The binder covered a largely helical face of the phosphocarrier protein HPr from Planctomycetaceae, where hydrophobic side chains lay among charged ones and loops bordered the site. It was an antibody Fv, and its heavy and light chains are each numbered sequentially here. All structures and outcomes were computed, and none was measured.

Target sequence: MQESVCRQNVTVKMKQGLHLRPISEIVRISRNYACDFKISNGSRSGNAKEIYDLLELKAMPETELVLEANGDDANKLIEEIVSFFESGYKKFEETIDPSD

Starting design: VH: EVQLVESGGGLVQPGGSLRLSCAASGFTLSSYLMHWVRQAPGKGLEWVASIYASQNWKYYADSVKGRFTISADTSKNTAYLQMNSLRAEDTAVYYCARDDRKGYLQYWGQGTLVTVSS VL: DIQMTQSPSSLSASVGDRVTITCRASQSIYNDLAWYQQKPGKAPKLLIYSASTLQSGVPSRFSGSRSGTDFTLTISSLQPEDFATYYCQQYLSLPFTFGQGTKVEIK

Folding the sequences together gives this model.
């Protein structure tokens, strides 16, 4: 079944931005789906199945990101990722102290 | 040529402090995720801490959280590991490593020995 | 955390033998698995990344494979310079975790 392109905006609520810990979970979720999945921060864009692509988005707190998935079950993937950005990310924040 | 050179190891008493340095050459340190990995004598490898200096993102193993601080000085192309409240179980050779942009570690220093003993 | 269980912990083999070392991940890590060789007094050296891709400069007698969460490092014909300890590492997520190592001794 050919799926349409699914596009959503999300906001980075992580206090330290889109850093390695939440990125690892996004990649894990994304790799359960066959569809293409891209995340963009303005002119920066990356394959959401690749850790370094997402690191290079350099997304700071409160940055609005564009999610774009194309292929089978793209809607399910986007829904799961939106849920992560809305609440699921919190499990991945408590380990980021001490400060510099 | 990519090189990593650790320094700053030595003998220290429990509760003491040391600062390790990892001088990098042949690449821009802030463009890579840099790691500290340690190996106790006769034991295996343990990831300790990581830094992505361009964003000042820092990560620690549970065993060292609150005691160790990773940092970088981009003008010196050098990463640091400040180790406080040292314990006997922190005794190890400490390696710095650069991942090859995917999380695996192609480049390693030769290590610096930290011994925590009375 | 993802645990990496490596076996055997040690083995003895003769020059020319086929040697197999296995590593099992406690959950799926896809192909985010690396193999390292470490000789006494030296830093680890990357042999294989992405489960099966041979690092440049590594002899072709080394190979890696994956079946689900089971990963295998094979040395097709053991050489005297292959005396070392071998480690697997997952790099899907932090904390990066290593197998406990396999010491290969030459008879």
């Amino acid at each position: 079944m050919q799926e349409s392109v699914c596009r959503q905006n999300v906001t980075v609520k992580m206090k330290q931005g889109l850093h390695l810990r939440p990125i690892s979970e996004i990649v894990r979720i994304s790799r359960n789906y066959a569809c293409d999945f891209k995340i963009s921060n303005g002119s920066r864009s990356g394959n959401a199945k690749e850790i370094y692509d997402l690191l290079e988005l350099k997304a700071m707190p409160e940055t609005e990101l564009v999610l774009e998935a194309n292929g089978d079950d793209a809607n399910k993937l986007i829904e799961e990722i939106v849920s992560f950005f809305e609440s699921g990310y919190k499990k991945f924040e408590e380990t980021i102290d001490p400060s510099d | 040529e990519v090189q990593l050179v650790e320094s700053g190891g030595g003998l220290v008493q429990p509760g003491g402090s040391l600062r390790l340095s990892c001088a990098a050459s042949g690449f821009t340190l802030s463009s890579y995720l840099m790691h500290w990995v340690r190996q106790a004598p006769g034991k295996g490898l343990e990831w300790v801490a990581s830094i992505y200096a361009s964003q000042n993102w820092k990560y620690y193993a549970d065993s060292v959280k609150g005691r160790f601080t990773i940092s970088a000085d981009t003008s010196k192309n050098t990463a640091y590991l400040q180790m406080n409240s040292l314990r006997a179980e922190d005794t190890a050779v400490y390696y710095c490593a650069r991942d090859d942009r995917k999380g695996y570690l192609q480049y390693w220093g030769q290590g610096t020995l930290v011994t925590v003993s009375s | 955390d993802i645990q990496m269980t490596q076996s055997p912990s040690s083995l003895s083999a003769s020059v020319g033998d086929r040697v197999t070392i296995t590593c099992r991940a406690s959950q799926s890590i896809y192909n985010d698995l690396a193999w390292y060789q470490q000789k006494p007094g030296k830093a680890p050296k990357l042999l294989i990344y992405s489960a099966s891709t041979l690092q440049s400069g590594v002899p072709s007698r080394f190979s890696g494979s994956r079946s689900g969460t089971d990963f295998t490092l094979t040395i097709s014909s053991l050489q005297p310079e292959d005396f070392a300890t071998y480690y697997c590492q997952q790099y899907l997520s932090l904390p990066f975790t290593f197998g406990q190592g396999t010491k290969v001794e030459i008879k």

Initially, the heavy chain lay against target residues Leu18 to Arg21, Tyr52, Leu55 and Lys58, while the light chain reached Leu20, Arg31 and Asn32. Each step was compared with the parent, the best design up to that point.

The first step, heavy L33G with heavy Y59R, severely compromised predicted affinity. Leu33 in CDR-H1 had made a backbone hydrogen bond to target Tyr52. Tyr59 in CDR-H2 had rested against target His19, Leu20 and Arg21, hydrogen bonding to the Leu20 backbone. The variant could not be placed reliably, and neither swap could be blamed individually.

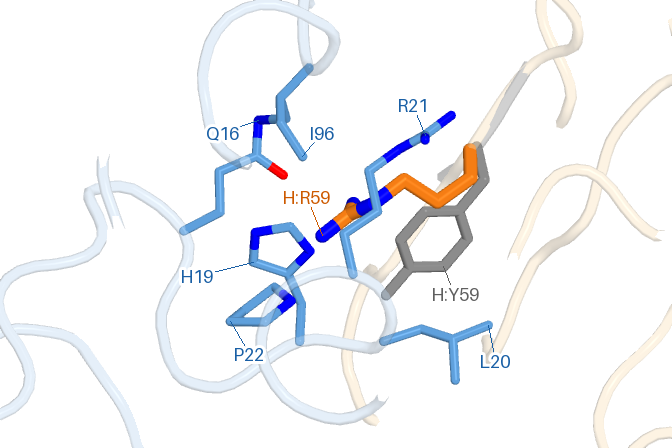
Heavy Y59R is overlaid on the parent's pose near target His19, Leu20 and Arg21, with the old side chain gray, the new one orange and target residues blue. The close-ups each come from a single predicted structure, whose polar contacts are dashed; only those that persist from model to model count as bonds in the text.

With heavy Y59F alone, the variant was a far worse predicted binder than the parent. Its binding mode was uncertain, but since phenylalanine lacks only the hydroxyl, the lost hydrogen bond to target Leu20 was a plausible cause.

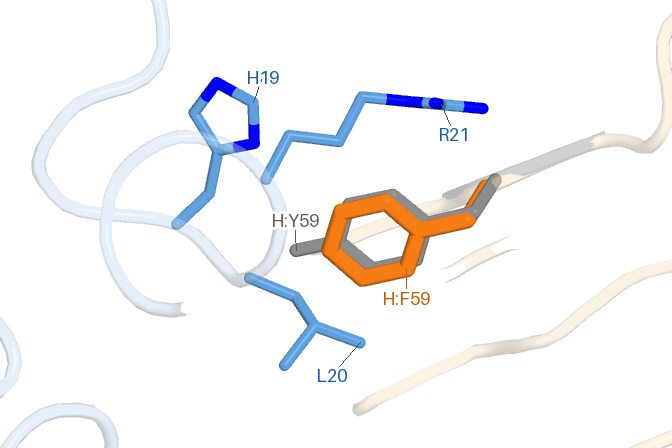
Heavy Y59F is overlaid on the parent's pose beside target His19, Leu20 and Arg21.

Introducing heavy L33D and light L92K lowered predicted binding sharply, again without a dependable pose. Aspartate put a charge beside target Tyr52, while lysine replaced a CDR-L3 leucine that had grazed target Ser24, Arg31 and Ile51. Either a poorly solvated acid or repulsion from the arginine could have been responsible.

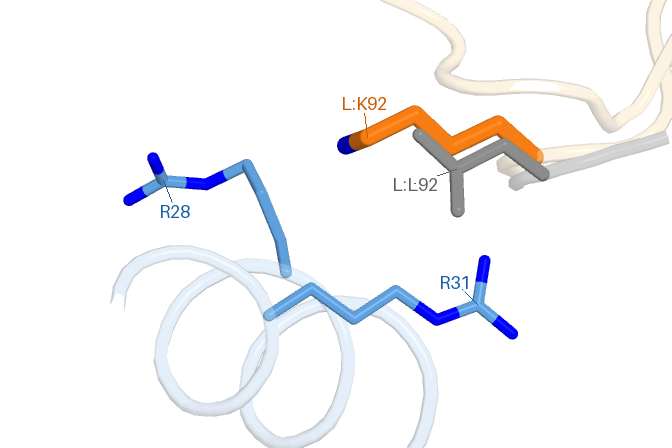
Light L92K is overlaid on the parent's pose near target Arg28 and Arg31.

The light Y30F variant was modelled as a much stronger binder and became the parent. This CDR-L1 tyrosine had leaned on target Arg31 and hydrogen bonded to Asn32. Phenylalanine gave up that bond but lay against both Arg28 and Arg31, and heavy Leu33 gained contact with target Leu55. Ring packing along the arginines apparently mattered more than the hydroxyl.

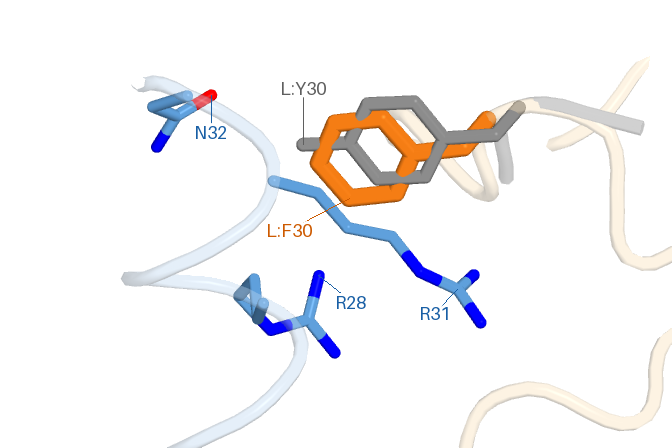
Light Y30F is shown with target Arg28, Arg31 and Asn32.

Heavy K58Y with light D32E brought a steep decline in predicted affinity. Both residues had formed salt bridges, heavy Lys58 in CDR-H2 with target Asp100 and light Asp32 in CDR-L1 with target Arg31. One swap removed a charge and the other lengthened its reach, but no credible complex emerged to show which mattered.

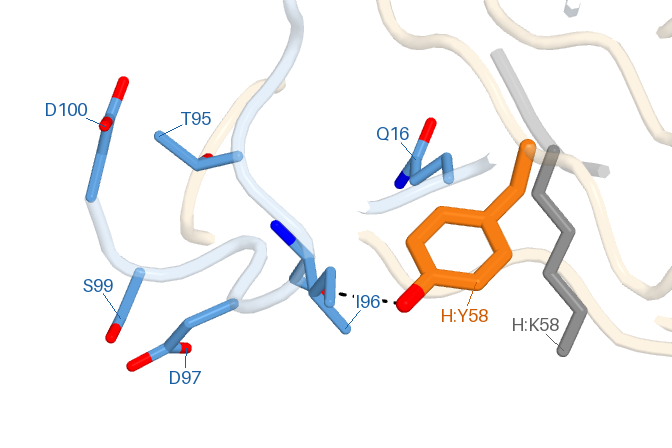
Heavy K58Y is shown near target Gln16, Asp97, Ser99 and Asp100.

Heavy Q55M improved predicted binding and was carried forward. Like the glutamine, this CDR-H2 methionine rested on target Lys58. The unchanged contact left the gain unexplained, although a nonpolar side chain may have better suited the lysine's hydrocarbon stem.

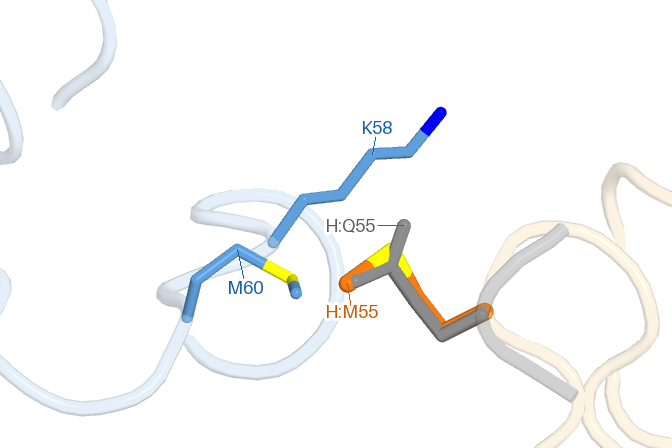
Heavy Q55M is shown with target Lys58 and Met60.

Pairing heavy Y59F with light L92F greatly weakened computed affinity. Heavy Phe59 retained only its contact with target Leu20, losing the tyrosine's hydrogen bonds to His19 and the Leu20 backbone. Light Phe92 met target Arg28 but lacked the leucine's backbone hydrogen bond to Ser24. Given its earlier result, Y59F might have sufficed to explain the loss.

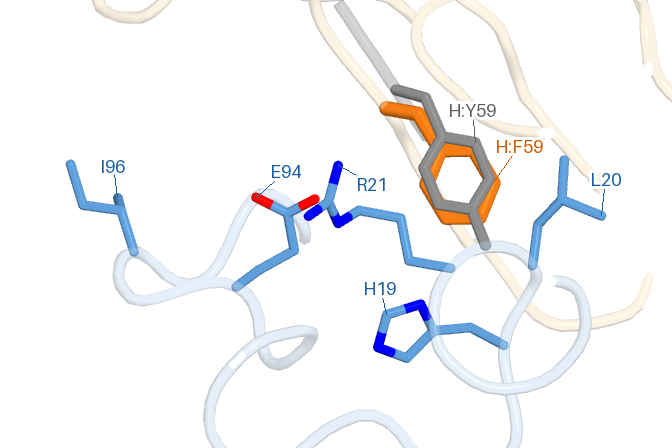
Heavy Y59F is shown with target His19, Leu20 and Arg21.

The variant carrying heavy S54A and heavy R101N was a worse predicted binder than the parent. Ser54 in CDR-H2 had only brushed target Lys58, and alanine made no lasting contact. In CDR-H3, Asn101 still lay against target Tyr52 but could not reproduce the arginine's salt bridge to Glu56, the likelier, though unisolated, cause.

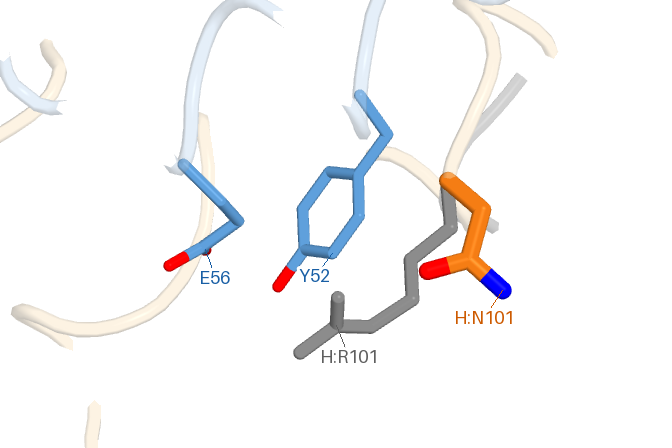
Heavy R101N is shown with target Tyr52 and Glu56.

Introducing heavy K58R left predicted binding intact, and the parent was retained. In this parent the lysine lay against target Ser99, whereas arginine skimmed Ile96, Asp97 and Ser99. Either basic residue seemed acceptable beside the target's acidic tail.

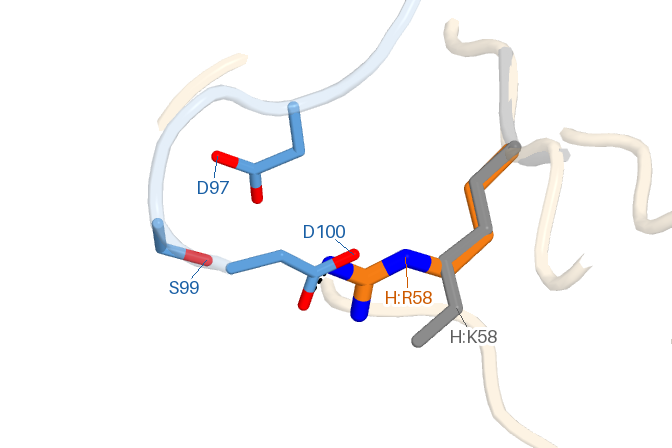
Heavy K58R is shown near target Asp97, Ser99 and Asp100.

The light D32S variant was modelled as a weaker binder. Serine still hydrogen bonded to target Arg31, but the salt bridge was gone, suggesting that a neutral partner could not fully replace the charge.

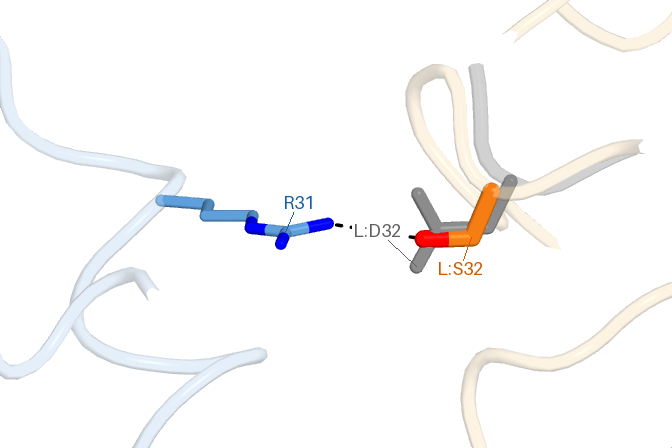
Light D32S is shown with target Arg31.

Heavy S54P with heavy G103L improved on the parent's predicted affinity, and both swaps were kept. Proline, like serine, scarcely reached target Lys58. Leu103 in CDR-H3 settled against target Ile51 and Tyr52, where glycine had made no steady contact. Heavy Tyr52 also gained contact with target Lys58, and heavy Met55 with target Met60, while heavy Leu33 lost target Leu20. Added hydrophobic burial was an attractive explanation, but proline might also have helped by stiffening its loop.

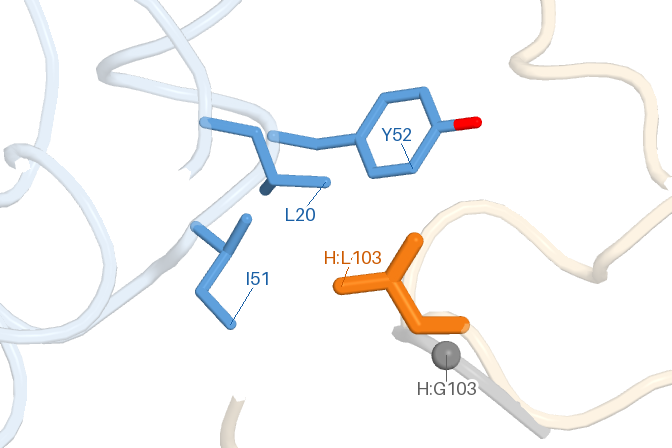
Heavy G103L is shown with target Leu20, Ile51 and Tyr52.

Heavy Y59S did essentially nothing to predicted binding and was not adopted. Serine still touched target Leu20, but hydrogen bonded to Arg21 and Glu94 instead of His19 and the Leu20 backbone. Contacts shifted elsewhere too: the heavy Tyr60 backbone bonded to target Arg21, while light Phe30 lost target Arg28. The ring was thus dispensable in this parent, perhaps because serine, unlike phenylalanine, could find other polar partners.

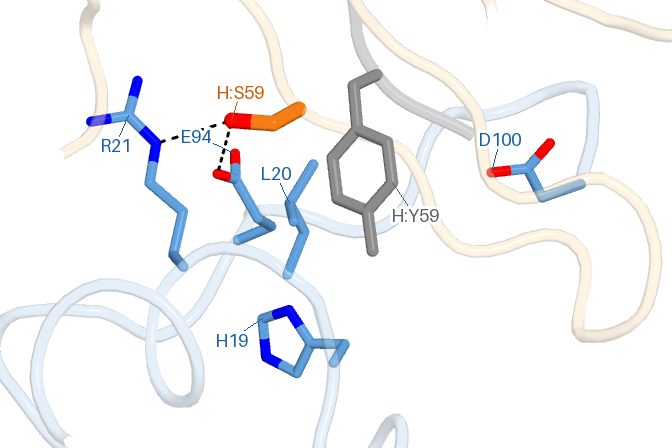
Heavy Y59S is shown with target His19, Leu20, Arg21 and Glu94.

Heavy L33K severely compromised predicted affinity. Leucine had nestled against target Tyr52 and Leu55, with a backbone hydrogen bond to Tyr52, whereas lysine only grazed Leu20 and Tyr52. Heavy Tyr52 also lost contact with target Lys58. This hydrophobic patch probably accommodated charge poorly, consistent with the earlier aspartate variant.

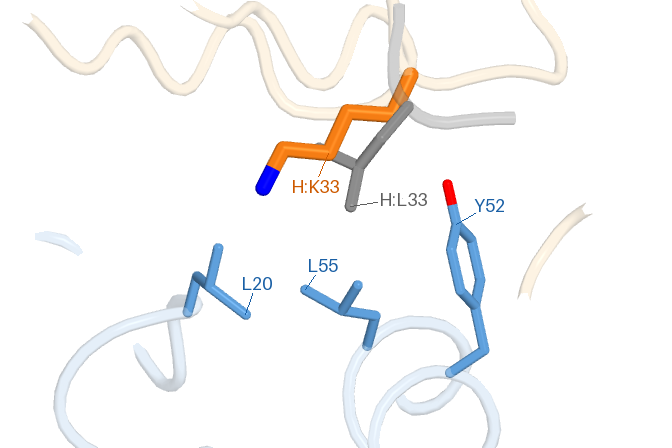
Heavy L33K is shown with target Leu20, Tyr52 and Leu55.

The heavy S31R variant was predicted to bind about as well as the parent, which stayed in place. Both serine and arginine at this CDR-H1 position made only glancing contact with target Tyr52 and Glu56, and the added charge formed no salt bridge.

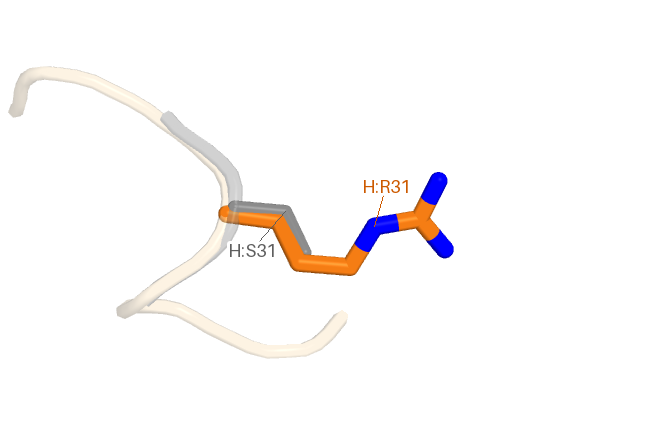
Heavy S31R is shown with no target residue close enough to be drawn.

Introducing heavy L33A and light F96W left predicted binding about level, so neither was kept. Alanine preserved the backbone hydrogen bond to target Tyr52 but lost the packing against Tyr52 and Leu55. In CDR-L3, tryptophan pressed against target Leu20, which phenylalanine had scarcely reached. The larger ring may have compensated for the smaller side chain, or both swaps may have been neutral.

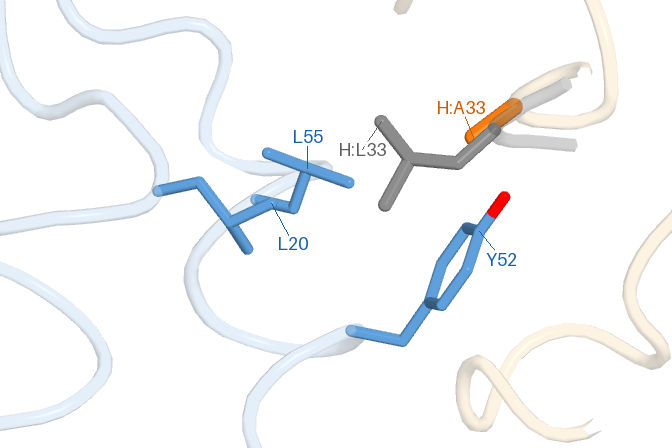
Heavy L33A is shown with target Leu20, Tyr52 and Leu55.

The best design therefore carried light Y30F and heavy S54P, Q55M and G103L. It was predicted to bind far better than the starting design, with a confidently modelled interface.

Final design: VH: EVQLVESGGGLVQPGGSLRLSCAASGFTLSSYLMHWVRQAPGKGLEWVASIYAPMNWKYYADSVKGRFTISADTSKNTAYLQMNSLRAEDTAVYYCARDDRKLYLQYWGQGTLVTVSS VL: DIQMTQSPSSLSASVGDRVTITCRASQSIFNDLAWYQQKPGKAPKLLIYSASTLQSGVPSRFSGSRSGTDFTLTISSLQPEDFATYYCQQYLSLPFTFGQGTKVEIK

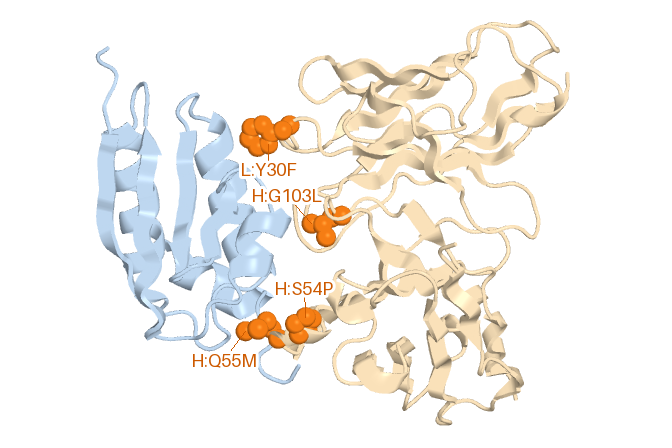
The final complex is shown with the target pale blue, the binder pale orange and the side chains that differ from the start as orange spheres.

Overall, the predictions favored nonpolar cover for target Leu20, Ile51, Tyr52 and Leu55, supplied by heavy Leu33, heavy Leu103 and light Leu94. Heavy Trp57 and Asp99, neither of them varied, also engaged this region. At the margins, the predictions preferred phenylalanine at light 30 against target Arg28 and Arg31, and methionine at heavy 55 against target Lys58 and Met60. They also favored complementary charges, with light Asp32 facing target Arg31 and, less certainly, heavy Arg101 facing target Glu56. Heavy 59 appeared to need a hydrogen-bonding side chain near target His19 to Arg21, with tyrosine or serine serving, while heavy 58 accepted either lysine or arginine. The changes to avoid were a charge at heavy 33, phenylalanine at heavy 59 and loss of the acid at light 32.